# Side-chain substitutions in a minibinder against a TlpA family reductase

The target was a TlpA family protein disulfide reductase from Pseudomonadota.

Target sequence: MNASRRIVLSLAAAGLAGRASAADLVPKINATLLDGTPYGTDTAKGKVLLVNFWATWCGPCREEMPAIEAYYQAHQAKGLEVLALSVDELADEPKVREAAQPFSFRVAMLKKAQLVGFTRVWRMPVSAVIDRQGRIVKQDWFAQPMLDAATLDPVILPLLQAS

Starting binder sequence: QEPEATATLERKGGLLFLKVVVKPPDPHFQYAADFKFGGENEERELRELEEMLREIEKYPEFREFVEEVREMVRKARQ

All structures and binding changes were computed, not measured.

## 1. Binder positions 17 and 55

Relative to the starting design, valine in place of Phe17 with aspartate in place of Glu55 was predicted to favor complex formation. Position 17 made no lasting target contact either way, and the shorter Asp55 still lay against target Trp122. The binder shifted, and its Tyr31 left target Arg123. These contacts did not explain the gain. This variant became the template, the best design so far and the basis for further substitutions.

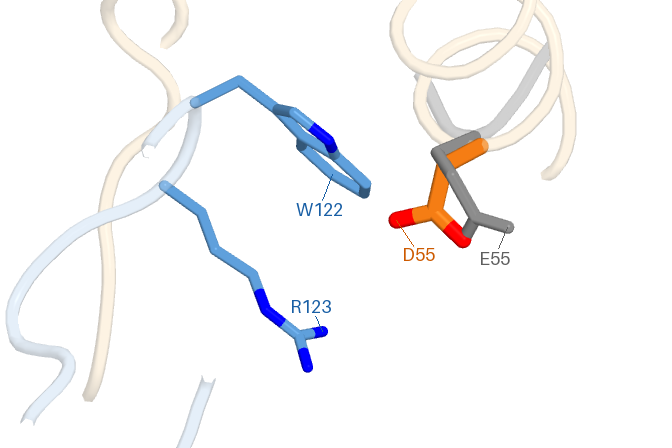
Aspartate (new side chain, orange) in place of Glu55 (old, gray), with target Trp122 and Arg123 (blue). Throughout, dashed lines are the polar contacts of just the one model drawn; some don't hold up in repeat predictions, and the text doesn't count them.

## 2. Binder positions 30, 45, 48 and 55

With arginine in place of Gln30, aspartate in place of both Glu45 and Glu48, and serine in place of Asp55, predicted affinity turned out far lower. In the template, Gln30 touched target Pro60 and shared a backbone hydrogen bond with target Met124, both glutamates formed salt bridges with target Arg120, and Asp55 met target Trp122. The variant could not be placed reliably, leaving the cause unresolved, and was dropped.

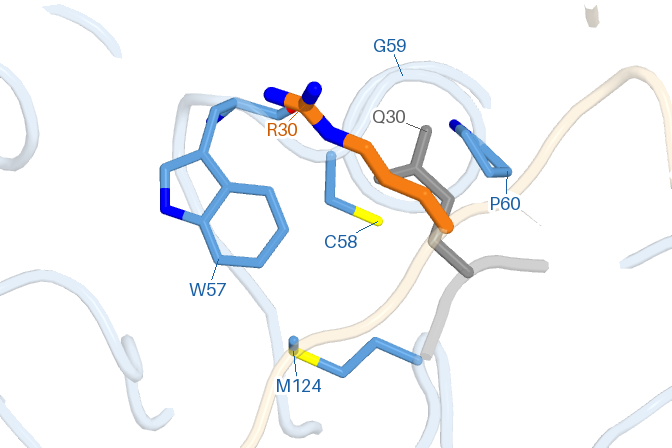
Arginine in place of Gln30, overlaid on the template's pose, with target Trp57, Pro60 and Met124.

## 3. Binder position 29

The modeled complex suggested that proline in place of Phe29 greatly tightened binding versus the template. Both residues rested against target Arg123 and Phe142 from a binder loop. Binder Lys23 and Gln30 gained contact with target Trp57 and binder Tyr31 regained target Arg123, while binder His28 left target Phe142 and Pro145. Proline restricts the backbone and may have held the loop in a shape that seated its neighbors better. This variant became the template.

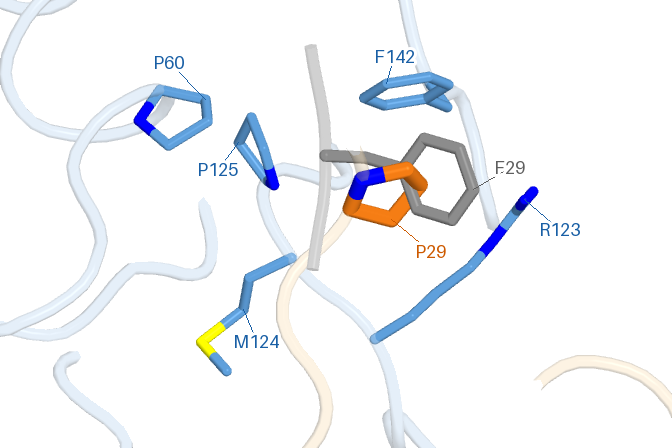
Proline in place of Phe29, with target Arg123, Met124 and Phe142.

## 4. Binder positions 35 and 52

For leucine in place of both Phe35 and Met52, the prediction was worse binding. On the third strand, Leu35 only grazed target Arg120, where the flat phenylalanine ring may have offered a better surface. Leu52, on the first helix, stayed against target Trp122, but binder Ala33 lost that contact. The two effects could not be separated, and the template was kept.

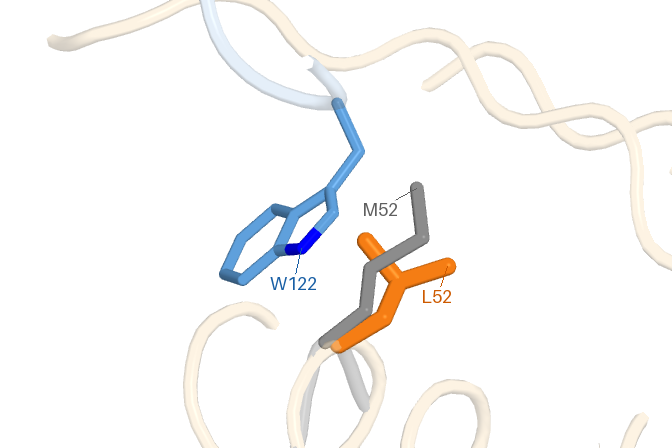
Leucine in place of Met52, with target Trp122 and the template overlaid on the new pose.

## 5. Binder positions 12, 44, 51 and 75

Relative to the template, glutamate in place of Lys12, Arg44 and Lys75, with alanine in place of Glu51, was predicted to favor complex formation. Ala51, on the first helix, sat against target Trp122, which Glu51 had only brushed. Binder Glu48 exchanged its salt bridge to target Arg120 for a hydrogen bond to that tryptophan. The other three positions had no persistent target contact but made the binder more negative. Either local fit or overall charge could have contributed, and all four substitutions were carried forward.

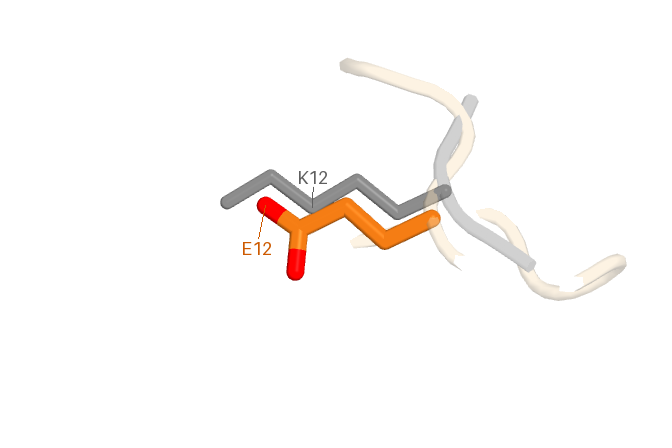
Glutamate in place of Lys12, with no target residue near enough to be drawn.

## 6. Binder position 31

Computed affinity with tryptophan in place of Tyr31 turned out lower. Either ring on the third strand contacted target Trp122 and Arg123, but the binder moved. The larger indole may have fitted less well, even though binder Lys19 no longer lay near the like-charged target Lys111. Tyr31 was retained.

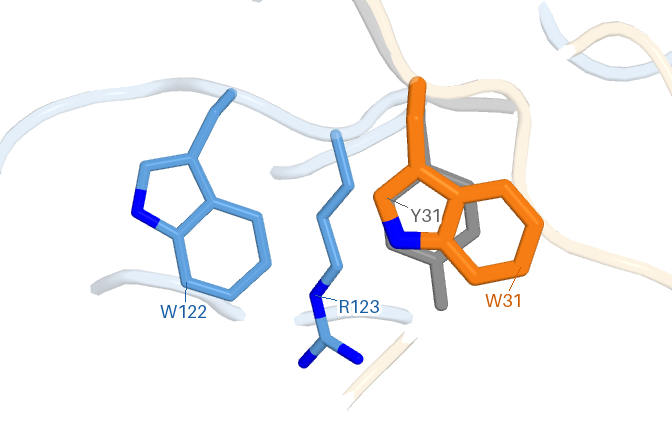
Tryptophan in place of Tyr31, with target Trp122 and Arg123 and the template overlaid on the new pose.

## 7. Binder positions 30 and 45

Modeling suggested that alanine in place of Gln30 with lysine in place of Glu45 greatly loosened binding. Ala30 still touched target Pro60 but lost target Trp57, Cys58 and the backbone bond to Met124. The charge reversal at 45 removed a salt bridge to target Arg120. The binder shifted, and its Lys19 lost a salt bridge to target Glu89. Either substitution could have been costly, and neither was kept.

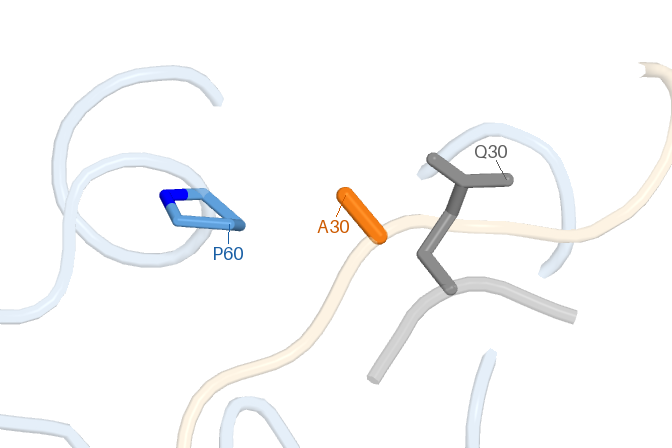
Alanine in place of Gln30, with target Pro60 and the template overlaid on the new pose.

## 8. Binder position 51

For lysine in place of Ala51, the prediction was essentially no change in binding. The pose shifted, but lysine also lay against target Trp122, perhaps through the hydrocarbon part of its side chain. The template kept Ala51.

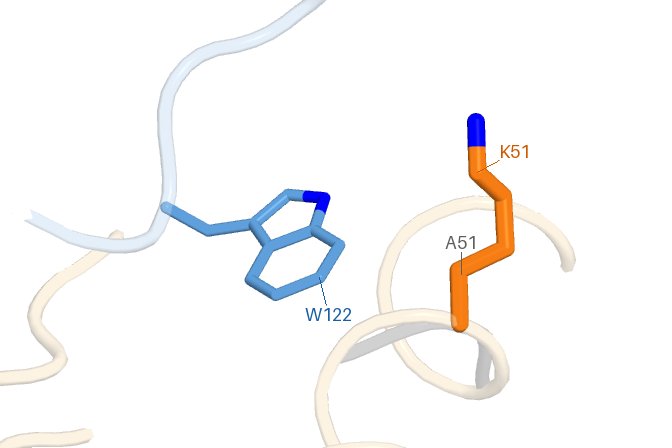
Lysine in place of Ala51, with target Trp122.

## 9. Binder positions 30 and 51

Relative to the template, aspartate in place of Gln30 with glutamate in place of Ala51 was predicted to strongly disfavor complex formation. In a shifted pose, Asp30 preserved the contacts with target Trp57, Cys58, Pro60 and Met124, whereas Glu51 scarcely reached target Trp122. Partly burying a charge at position 30 may have added to the cost of that weakened contact, although neither effect was isolated. The variant was discarded.

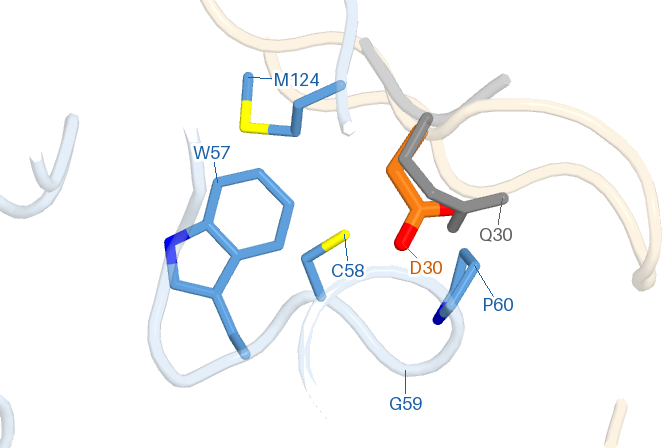
Aspartate in place of Gln30, with target Trp57, Cys58, Pro60 and Met124 and the template overlaid on the new pose.

## 10. Binder positions 32 and 51

With arginine in place of Ala32 and glutamate in place of Ala51, predicted affinity came out far lower. Arg32, on the third strand, kept the contact with target Trp57 and the backbone bond to target Trp122. It gained a salt bridge to target Glu89, but binder Lys19 lost its own. Glu51 again only skimmed target Trp122, and binder Glu48 switched from that residue back to its salt bridge with target Arg120. Bulk at 32, the acid at 51, or both may have been responsible. The template stood.

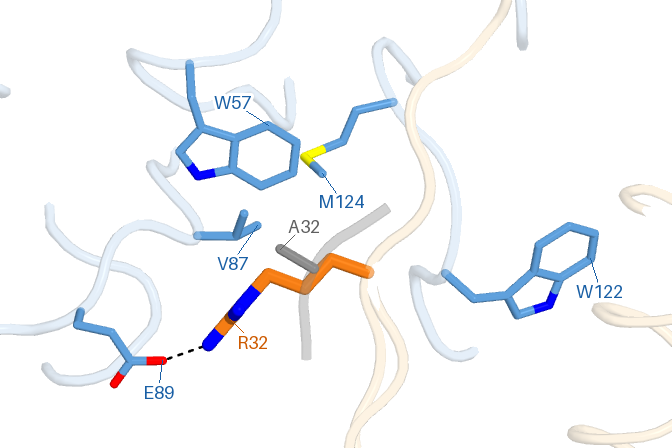
Arginine in place of Ala32, with target Trp57, Glu89 and Trp122.

## 11. Binder position 23

The modeled complex suggested that threonine in place of Lys23 left binding about the same. This second-strand position touched target Trp57 before and after, despite a shift in pose, so the contact apparently needed neither lysine's length nor its charge. Lys23 was retained.

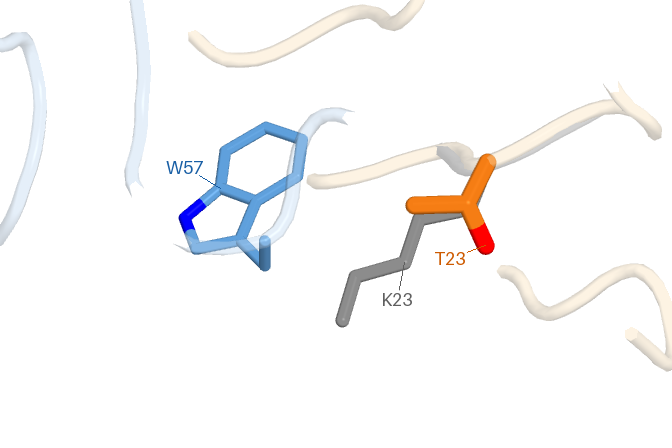
Threonine in place of Lys23, with target Trp57.

## 12. Binder position 51

For methionine in place of Ala51, no appreciable change in binding was predicted. Methionine met target Trp122 as alanine and lysine had, suggesting that extra length was tolerated but added little. The template was unchanged.

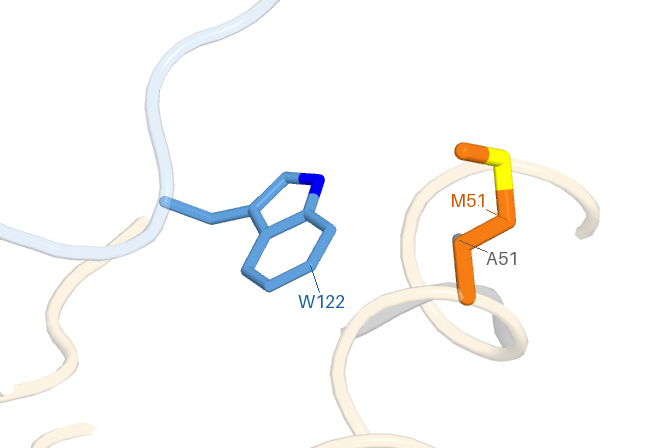
Methionine in place of Ala51, with target Trp122.

## 13. Binder positions 32 and 51

Relative to the template, threonine in place of Ala32 with arginine in place of Ala51 was computed to strongly disfavor complex formation. No dependable pose emerged. Ala32 had lain against target Trp57 with its backbone bonded to target Trp122, an arrangement that a branched side chain might crowd. Position 51 had tolerated lysine, which cast suspicion on Thr32, but arginine was not tested alone. Neither substitution was kept.

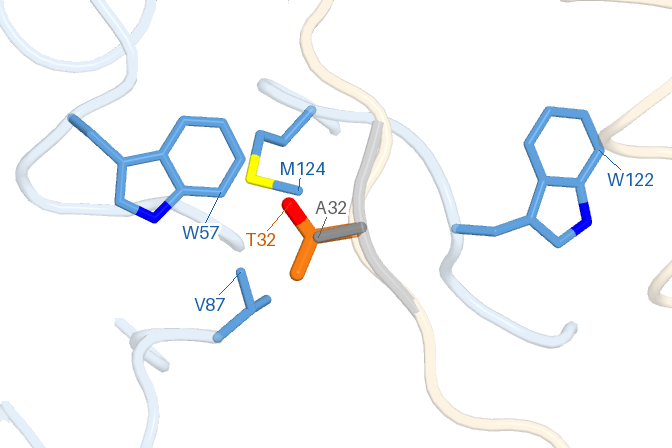
Threonine in place of Ala32, overlaid on the template's pose, with target Trp57, Val87 and Trp122.

## 14. Binder positions 26 and 55

Predicted affinity with methionine in place of Asp26 and tryptophan in place of Asp55 turned out lower. In the loop, Met26 extended the contact with target Pro60 to Gly59 and Glu63. Trp55 remained against target Trp122, but binder Pro29 lost target Arg123. The larger side chains may have disturbed the seating of the loop, and the variant was dropped.

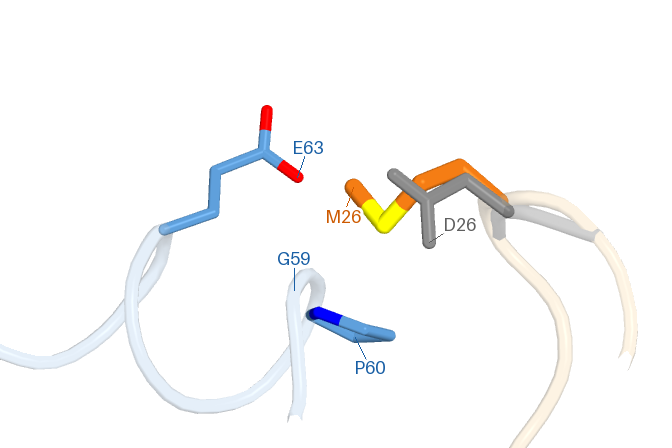
Methionine in place of Asp26, with target Gly59, Pro60 and Glu63.

## 15. Binder positions 21, 26, 32 and 34

Modeling suggested that isoleucine in place of Val21, glycine in place of Asp26, and serine in place of both Ala32 and Asp34 loosened binding. The pose shifted, leaving Ile21 and Gly26 in only marginal contact with target Trp57 and Pro60, respectively. Ser32 kept alanine's contacts. Ser34 retained a backbone hydrogen bond to target Arg120 and removed a like-charge pairing with target Glu89, but gave up the salt bridge to target Lys111. Several losses may have added up, and the template stood.

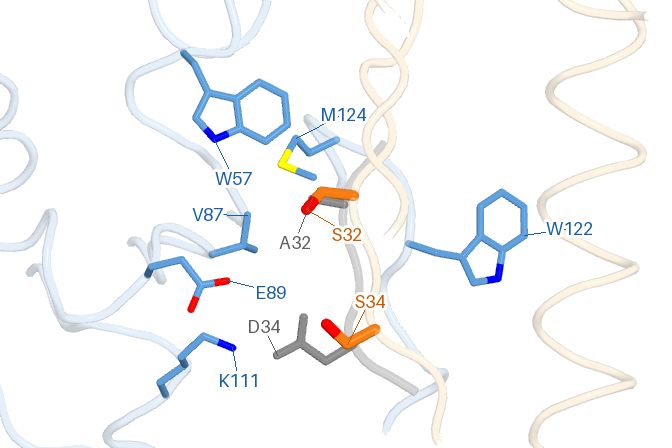
Serine in place of Ala32 and Asp34, with target Trp57, Glu89, Lys111 and Trp122.

## 16. Binder positions 17 and 26

For leucine in place of Val17 with phenylalanine in place of Asp26, the prediction was roughly unchanged binding. Position 17 still formed no stable target contact. In a shifted pose, Phe26 reached target Gly59 and Glu63 as well as Pro60, but the wider contact brought no evident benefit. The variant was not adopted.

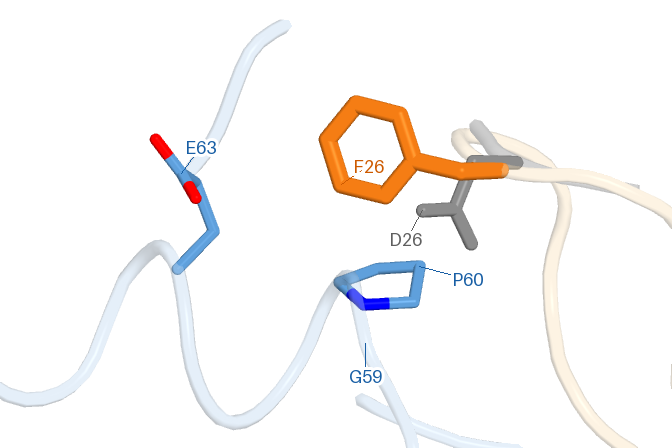
Phenylalanine in place of Asp26, with target Gly59, Pro60 and Glu63.

## Final design and target preferences

Variant 5 was the best overall and was predicted to bind far better than the starting design. It carried Glu12, Val17, Pro29, Glu44, Ala51, Asp55 and Glu75.

Final binder sequence: QEPEATATLEREGGLLVLKVVVKPPDPHPQYAADFKFGGENEEEELRELEAMLRDIEKYPEFREFVEEVREMVREARQ

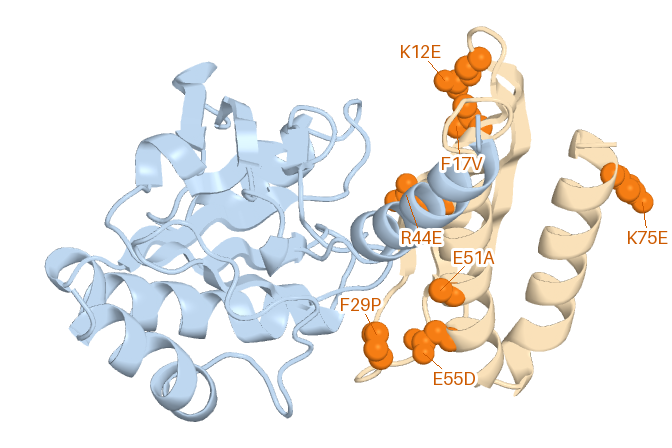
The final complex, with the target pale blue, the binder pale orange and the side chains that differ from the start as orange spheres.

The predictions favored a binder loop and strand held by backbone hydrogen bonds, from Gln30 to target Met124 and from Ala32 to target Trp122. Proline at binder position 29 gave the only gain traceable to a single substitution, and tyrosine was preferred to tryptophan at 31. Alanine, lysine and methionine served about equally at 51, against target Trp122.

Less directly, combined substitutions pointed to neutral glutamine at 30 and small alanine at 32, both beside target Trp57. They also supported binder Phe35 and Glu45 at target Arg120, and binder Asp34 opposite target Lys111. The predictions disfavored variants that replaced Gln30, enlarged Ala32, shortened Glu45 or reversed its charge, or restored glutamate at 51, and variants with bulkier residues at 26 showed no advantage.